Antibody design against a PqqD family protein from Azospirillum

Target sequence: MVEDRMETLTPLPHSTLLIRSDDILAAELDGETVLLKIERGAYFGLDDIGGEVWRLLETPLAAGDLYGALSGRYDADAATIESDLAPVLVEMMGEGLIRVAA

Starting antibody, numbered sequentially along each chain: VH: QVQLVQSGAEVKKPGASVKVSCKASGYTFDFYSINWVRQATGQGLEWMGGMSRSSGGAGYAQKFQGRVTMTTNTAISTAYMELSSLRSEDTAVYYCVRQLGFVKSPDSGYYFDPWGQGTLVTVSS VL: QSVLTQPPSASGTPGQRVTISCSGSSSNIGGSGVSWYQQLPGTAPKLLIYSNNRRPSGVPDRFSGSKSGTSASLAIGGLQSEDEADYYCAADDISLNEPAVFGGGTRLTVL

Computed backbone of the complex, before any changes:
Amino acid sequence: MVEDRMETLTPLPHSTLLIRSDDILAAELDGETVLLKIERGAYFGLDDIGGEVWRLLETPLAAGDLYGALSGRYDADAATIESDLAPVLVEMMGEGLIRVAA
Amino acid sequence: QVQLVQSGAEVKKPGASVKVSCKASGYTFDFYSINWVRQATGQGLEWMGGMSRSSGGAGYAQKFQGRVTMTTNTAISTAYMELSSLRSEDTAVYYCVRQLGFVKSPDSGYYFDPWGQGTLVTVSS
Amino acid sequence: QSVLTQPPSASGTPGQRVTISCSGSSSNIGGSGVSWYQQLPGTAPKLLIYSNNRRPSGVPDRFSGSKSGTSASLAIGGLQSEDEADYYCAADDISLNEPAVFGGGTRLTVL
Repeated sequence: MVEDRMETLTPLPHSTLLIRSDDILAAELDGETVLLKIERGAYFGLDDIGGEVWRLLETPLAAGDLYGALSGRYDADAATIESDLAPVLVEMMGEGLIRVAA
Repeated sequence: QVQLVQSGAEVKKPGASVKVSCKASGYTFDFYSINWVRQATGQGLEWMGGMSRSSGGAGYAQKFQGRVTMTTNTAISTAYMELSSLRSEDTAVYYCVRQLGFVKSPDSGYYFDPWGQGTLVTVSS
Repeated sequence: QSVLTQPPSASGTPGQRVTISCSGSSSNIGGSGVSWYQQLPGTAPKLLIYSNNRRPSGVPDRFSGSKSGTSASLAIGGLQSEDEADYYCAADDISLNEPAVFGGGTRLTVL
């Protein structure tokens, strides 16, 4: 969870294992990914990159492997992907959609 | 550093068209969409359009439907906005903006960062 | 007319705290995070606050945002002369299907 402080973009260590949070229903509606957190009854919309991250995390992935998968999709090296993806991961973690695995 | 650099000022006659370019640097262009916002002299900000998340095509504010076309050239990290059938009330500064905000909820939403420097379009007879 | 309502002007003296309100509806502020933009004279707007109360890197902590129901507020503490600018709120609007509807702007004068 991101605390309510000065917002900074801190890259995750590459070995950090990321997983989808529990008790989330997902649907594709007109090409968009829509998520429902069951315990809160809260809906979330994901843009194209967020939908892609969500789908890649169908199984747990280390952050470095996530960057590598996206680097292969885009004409960008993994360091550039890490930098561009950081705000996406912070938002998804802050809303409790994904988390670091124990 | 993320930057959006726009084409220079334009002077047009009523009925003409204008095409403004916006070159992005410092990030992976396809990760985030470019939107366009305009500001008439002494007036507020008005969203014109941007890339639709679901279709991959542009979505436009109702006021501009039929007169505006927004396109991109990914190979050169450049977005374009073309406004046709210009009128004097189209005199404004036109901004390109990068849309951020990835999760929509009451606690999060879309926002624009950075903004281009703006392109003044003057429509006069 | 702007979809979100802001007072057209505000003022304060150096060192004081000023607040700027932004009123909307359930289709915008009520359902999505609010952003705020500062526009210094002759310049492009600059992001000041996003997701109701979050600051991007480089924005001083004397700027803060809040939201209650369908209204949002920007607070500027320790007012400085360089804060003299126009301030705009924005939010997504589901009824219009637009990612940003803007307030009409508030001209802040530092006396």

All structures and outcomes here come from computed predictions, not measurements.

1. Does light Ser57Met + Asp92Glu bring stronger predicted binding than the starting sequence? Neither residue, in CDR-L2 and CDR-L3 respectively, steadily touches the target. Result: Yes, stronger binding is predicted, and this candidate becomes the parent sequence. The new residues make no steady contact either, leaving the gain unexplained.

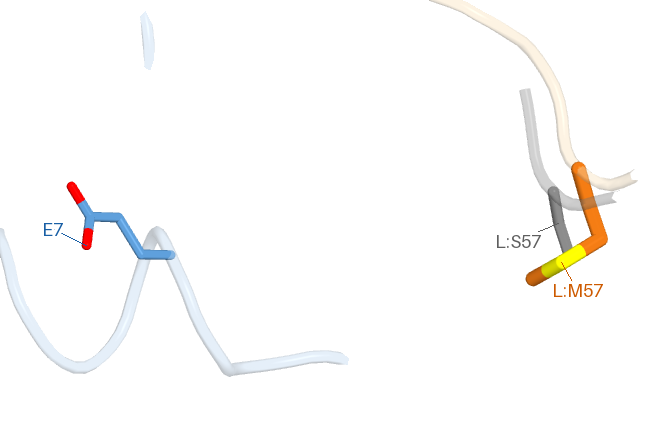
Light Ser57Met near target Glu7, with the old side chain gray, the new one orange and target residues blue. Each close-up shows one of several predicted models, with close polar atoms joined by dashes; some don't hold up in repeat predictions, and the text doesn't count them.

2. Should I worry about heavy Phe31Tyr + Arg53His? Phe31 in CDR-H1 packs against target Ile49, Tyr74, Ile81, Asp84 and Leu85, while Arg53 in CDR-H2 forms a salt bridge with target Glu32. Result: Yes, binding is predicted to worsen sharply. No reliable pose emerges. The added hydroxyl may suit that largely nonpolar patch poorly, and histidine lacks arginine's dependable charge.

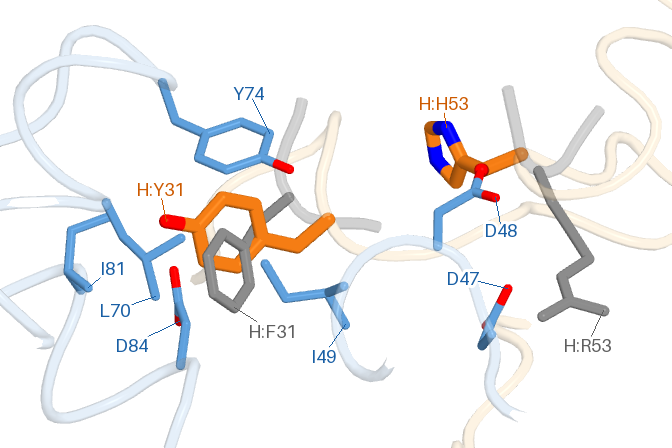
Heavy Phe31Tyr + Arg53His, with target Asp48, Ile49, Tyr74 and Ile81.

3. Is heavy Asp30Tyr + Phe31Pro an upgrade over the parent sequence? Asp30 grazes target Tyr74, beside Phe31's nonpolar patch. Result: No, it is a predicted downgrade. Neither new residue holds a contact, and the antibody shifts. Proline probably cannot fill the patch and may distort the loop.

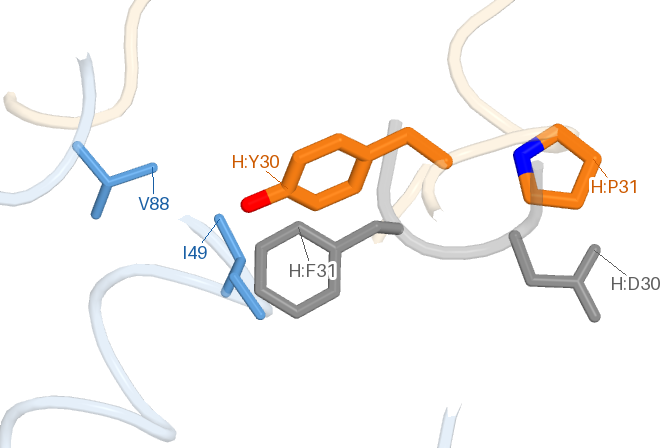
Heavy Asp30Tyr + Phe31Pro near target Ile49 and Val88, with the old binder overlaid on the new pose.

4. Is heavy Ser105Ala + Tyr110Trp predicted to strengthen or weaken binding? In CDR-H3, Ser105 rests on target Phe44 and Tyr110 brushes target Asp47. Result: It is predicted to weaken it. Both new residues pack against those same partners, but heavy Val103 loses its backbone hydrogen bond to target Glu91 and its packing on target Met92, suggesting a less well-seated loop.

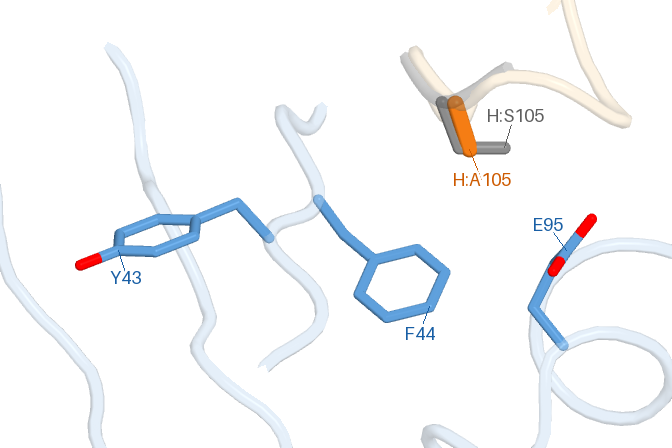
Heavy Ser105Ala, with target Tyr43, Phe44 and Glu95.

5. Is heavy Tyr27His + Phe102Ser predicted to bind more strongly than the parent sequence? Tyr27 in CDR-H1 skims target Asp84. Phe102 in CDR-H3 packs against target Asp47, Pro87, Val88 and Glu91, with backbone hydrogen bonds to Asp47 and Glu91. Result: Yes, much stronger binding is predicted, and both changes carry forward. His27 stays peripheral. Ser102 keeps the backbone bonds and adds a side-chain hydrogen bond to target Asp47, while heavy Tyr111 gains packing on target Glu91 and light Arg54 reaches target Gly94. A small polar residue plausibly fits better between the two acids.

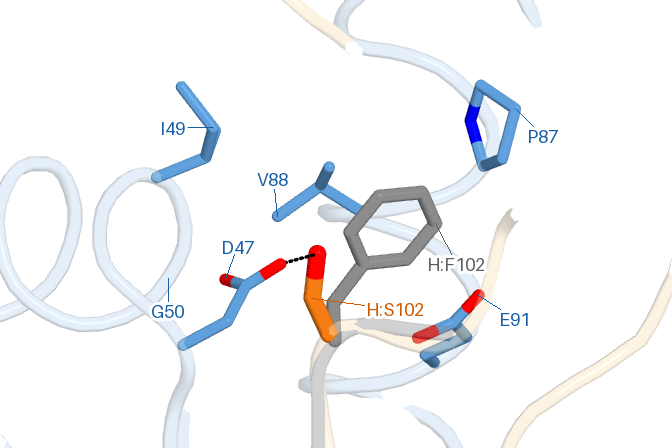
Heavy Phe102Ser, with target Asp47, Pro87, Val88 and Glu91.

6. Is heavy Ser102Thr + light Arg54Asn cause for concern? Ser102 hydrogen-bonds to target Asp47, and Arg54 in CDR-L2 to the backbone of target Gly94. Result: Yes, predicted binding drops. Thr102 adds packing on target Met92 but loses the side-chain bond, Asn54 has no steady contact, and heavy Tyr111 stops packing on target Glu91. Either threonine's extra methyl or asparagine's shorter reach could be responsible.

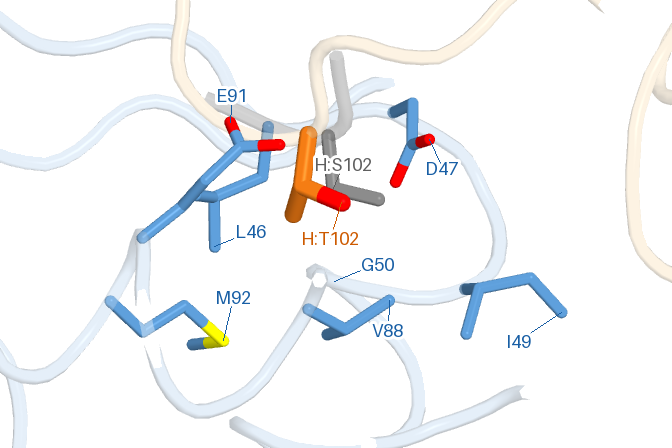
Heavy Ser102Thr, with target Asp47, Val88, Glu91 and Met92.

7. Does heavy Ser102Met + Tyr111His improve on the parent sequence? Both CDR-H3 residues hydrogen-bond to target Glu91, Ser102 through its backbone. Result: No, it is a large predicted downgrade. The pose moves, and Met102 packs on target Asp47, Ile49 and Val88. Heavy positions 102, 103 and 111 all lose their bonds to target Glu91, which likely outweighs the added packing.

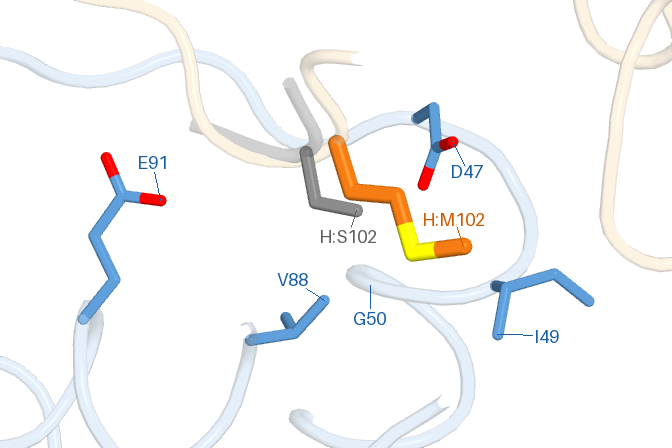
Heavy Ser102Met, with target Asp47, Ile49, Val88 and Glu91.

8. Which way is heavy His27Tyr + Phe31Ile predicted to move binding? His27 lightly touches target Thr80 and Asp84, and Phe31 occupies the patch around target Ile49. Result: It is predicted to strengthen it, giving a new parent sequence. Tyr27 remains marginal. Ile31 keeps target Ile49, Tyr74 and Asp84 but gives up Ile81 and Leu85, and heavy Ser108 regains a hydrogen bond to target Glu95. A compact hydrophobic residue may sit more comfortably, though the restored tyrosine could contribute.

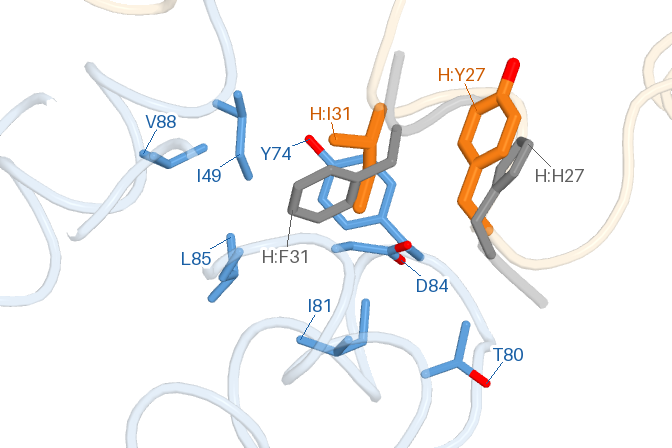
Heavy His27Tyr + Phe31Ile, with target Ile49, Tyr74, Thr80 and Asp84.

9. Does heavy Ser102Phe + light Ala100Ser tighten predicted binding? Ser102 donates its hydroxyl hydrogen bond to target Asp47, while Ala100 in CDR-L3 has no steady contact. Result: No, predicted binding weakens greatly. Light Ser100 also stays clear of the target. Phe102 packs more widely but lacks the hydroxyl, and heavy Tyr32 and Tyr111 lose packing on target Val88 and Glu91, respectively. The ring probably crowds them out.

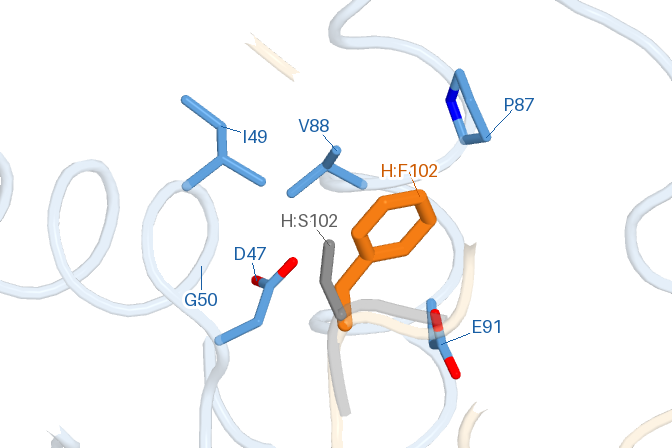
Heavy Ser102Phe, with target Asp47, Ile49, Val88 and Glu91.

10. Should heavy Ser102Phe + Val103Ile worry me? Next to Ser102 and its bond to target Asp47, Val103 packs against target Phe44, Glu91, Met92, Glu95 and Leu97, and its backbone bonds to Glu91. Result: Yes, binding is predicted to be far worse. Ile103 keeps the packing but loses that backbone bond. The same two heavy-chain tyrosine contacts disappear as in the previous candidate, again casting suspicion on Phe102.

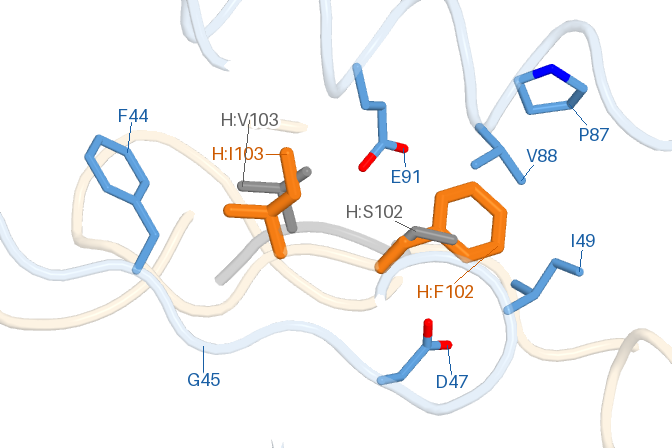
Heavy Ser102Phe + Val103Ile, with target Phe44, Asp47, Val88 and Glu91.

11. Is heavy Arg53Ala + Gly101Leu a step up? Arg53 now forms a salt bridge with target Asp48, and Gly101 in CDR-H3 grazes target Asp47 and Glu91. Result: No, it is a steep predicted step down. The model finds no dependable pose. Leucine may not fit where glycine does, and the loss of arginine's charge could add to the cost.

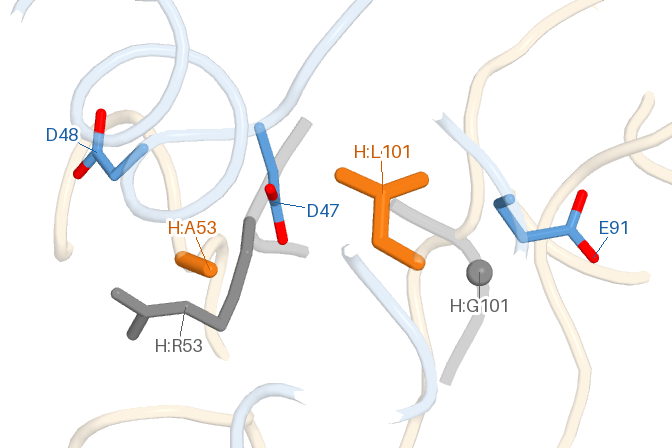
Heavy Arg53Ala + Gly101Leu, with target Asp47, Asp48 and Glu91.

12. Is heavy Tyr27Leu + Lys104Tyr expected to help or hurt binding? Tyr27 brushes target Thr80 and Asp84, while Lys104 in CDR-H3 pairs backbone to backbone with target Gly45. Result: It is expected to hurt it badly. The antibody cannot be placed with confidence. The old contacts offer little explanation, since tyrosine could in principle make the same backbone bond.

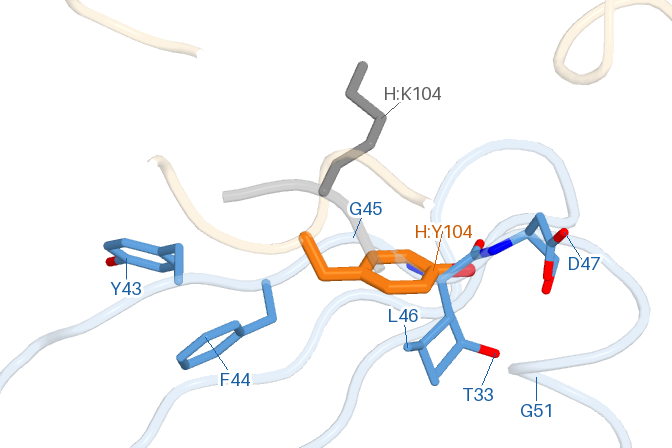
Heavy Lys104Tyr overlaid on the parent sequence's pose, with target Phe44, Gly45 and Leu46.

13. Does heavy Tyr32Trp + Arg53Tyr give stronger predicted binding? Tyr32 in CDR-H1 hydrogen-bonds to the backbone of target Asp84 and packs on target Val88, while Arg53 pairs with target Asp48. Result: No, predicted binding roughly matches the parent sequence, which stays. Trp32 packs on target Ile49 and Val88, and Tyr53 only skims target Asp48. Extra packing may offset the lost polar bonds, so the salt bridge appears dispensable here.

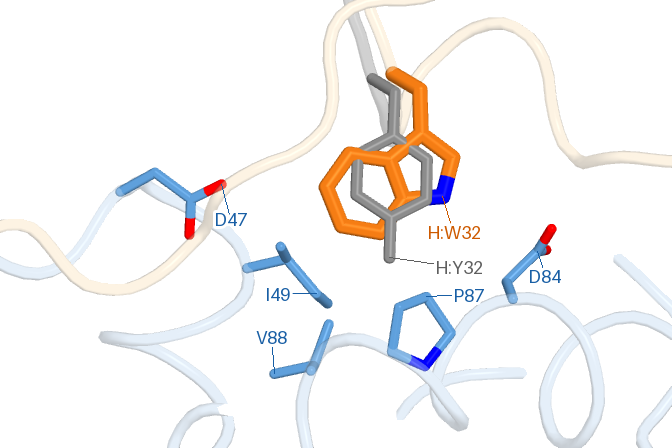
Heavy Tyr32Trp, with target Ile49, Asp84 and Val88.

14. Could heavy Tyr32Ile + Gly56Val spoil predicted binding? Tyr32 spans target Asp84 and Val88, while Gly56 in CDR-H2 has no steady partner. Result: Yes, predicted binding falls sharply. Neither new residue holds a contact, and heavy Ser108 loses its bond to target Glu95. Isoleucine seems to lack an aromatic ring's reach, and valine might also strain CDR-H2.

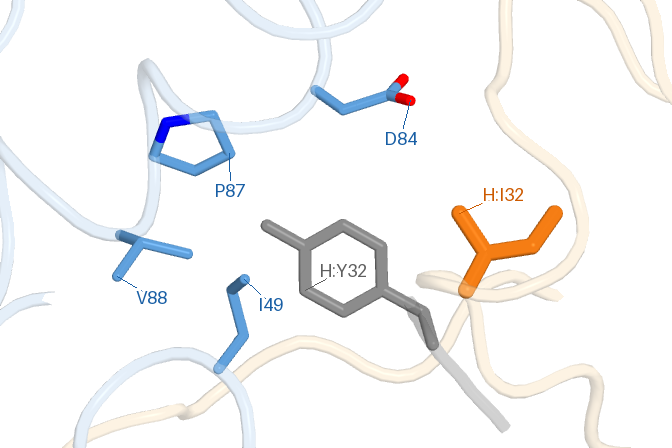
Heavy Tyr32Ile, with target Ile49, Asp84 and Val88.

15. Is heavy Ser105Lys + light Tyr50Val an upgrade? Ser105 rests on target Phe44 and hydrogen-bonds to target Glu95, while framework Tyr50 grazes target Met6 and Val90. Result: No, it is a major predicted downgrade. Lys105 forms a salt bridge with target Glu95 and Val50 packs on target Met6, but heavy Val103 and Ser108 lose their Glu95 contacts. The long lysine may displace its neighbors, though the framework change could matter too.

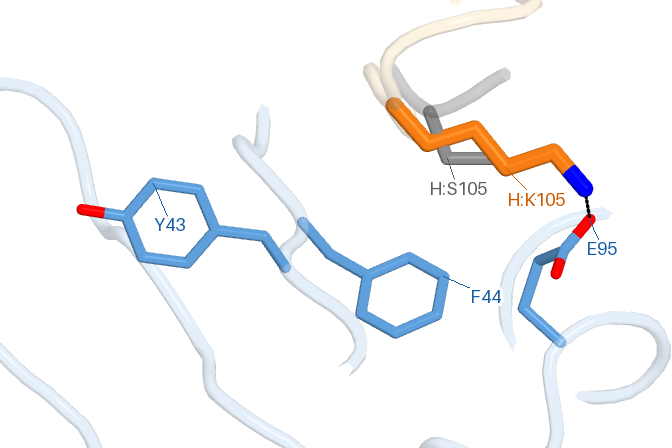
Heavy Ser105Lys, with target Tyr43, Phe44 and Glu95.

Candidate 8 is the best overall, with a confidently modelled interface and far better predicted binding than the start. It carries heavy Phe31Ile + Phe102Ser and light Ser57Met + Asp92Glu.

Final sequence: VH: QVQLVQSGAEVKKPGASVKVSCKASGYTFDIYSINWVRQATGQGLEWMGGMSRSSGGAGYAQKFQGRVTMTTNTAISTAYMELSSLRSEDTAVYYCVRQLGSVKSPDSGYYFDPWGQGTLVTVSS VL: QSVLTQPPSASGTPGQRVTISCSGSSSNIGGSGVSWYQQLPGTAPKLLIYSNNRRPMGVPDRFSGSKSGTSASLAIGGLQSEDEADYYCAAEDISLNEPAVFGGGTRLTVL

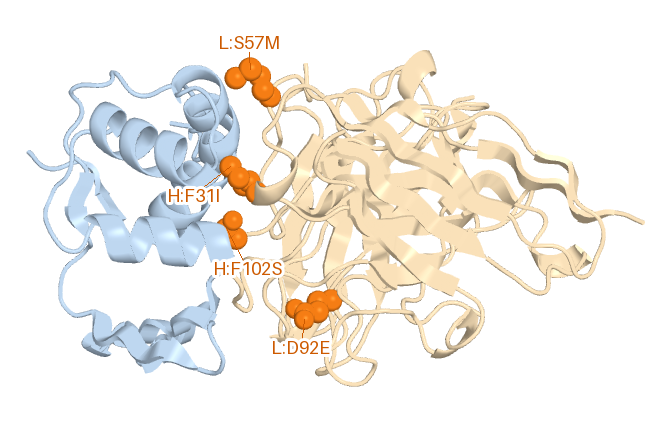
The final complex, with the target pale blue, the binder pale orange and side chains that differ from the start as orange spheres.

What does this target want from a binder? Every candidate pairs two changes, so single-position preferences are inferences. In CDR-H3, the predictions favor a small polar serine at heavy 102 for target Asp47, valine at 103 against target Phe44, Met92 and Leu97, and tyrosine at 111 for target Glu91. They also favor serines at 105 and 108 for target Glu95, and intact backbone bonds to target Gly45, Asp47 and Glu91.

In CDR-H1, they favor a compact hydrophobic residue at heavy 31, against target Ile49 and Tyr74, and an aromatic at 32, over target Val88, with Thr28 bonding to target Asp84. Light Arg54 appears useful for reaching target Gly94.

The predictions discourage added bulk at heavy 101 to 105, tyrosine or proline at heavy 31, and new packing or salt bridges that cost the existing hydrogen bonds to target Glu91 and Glu95.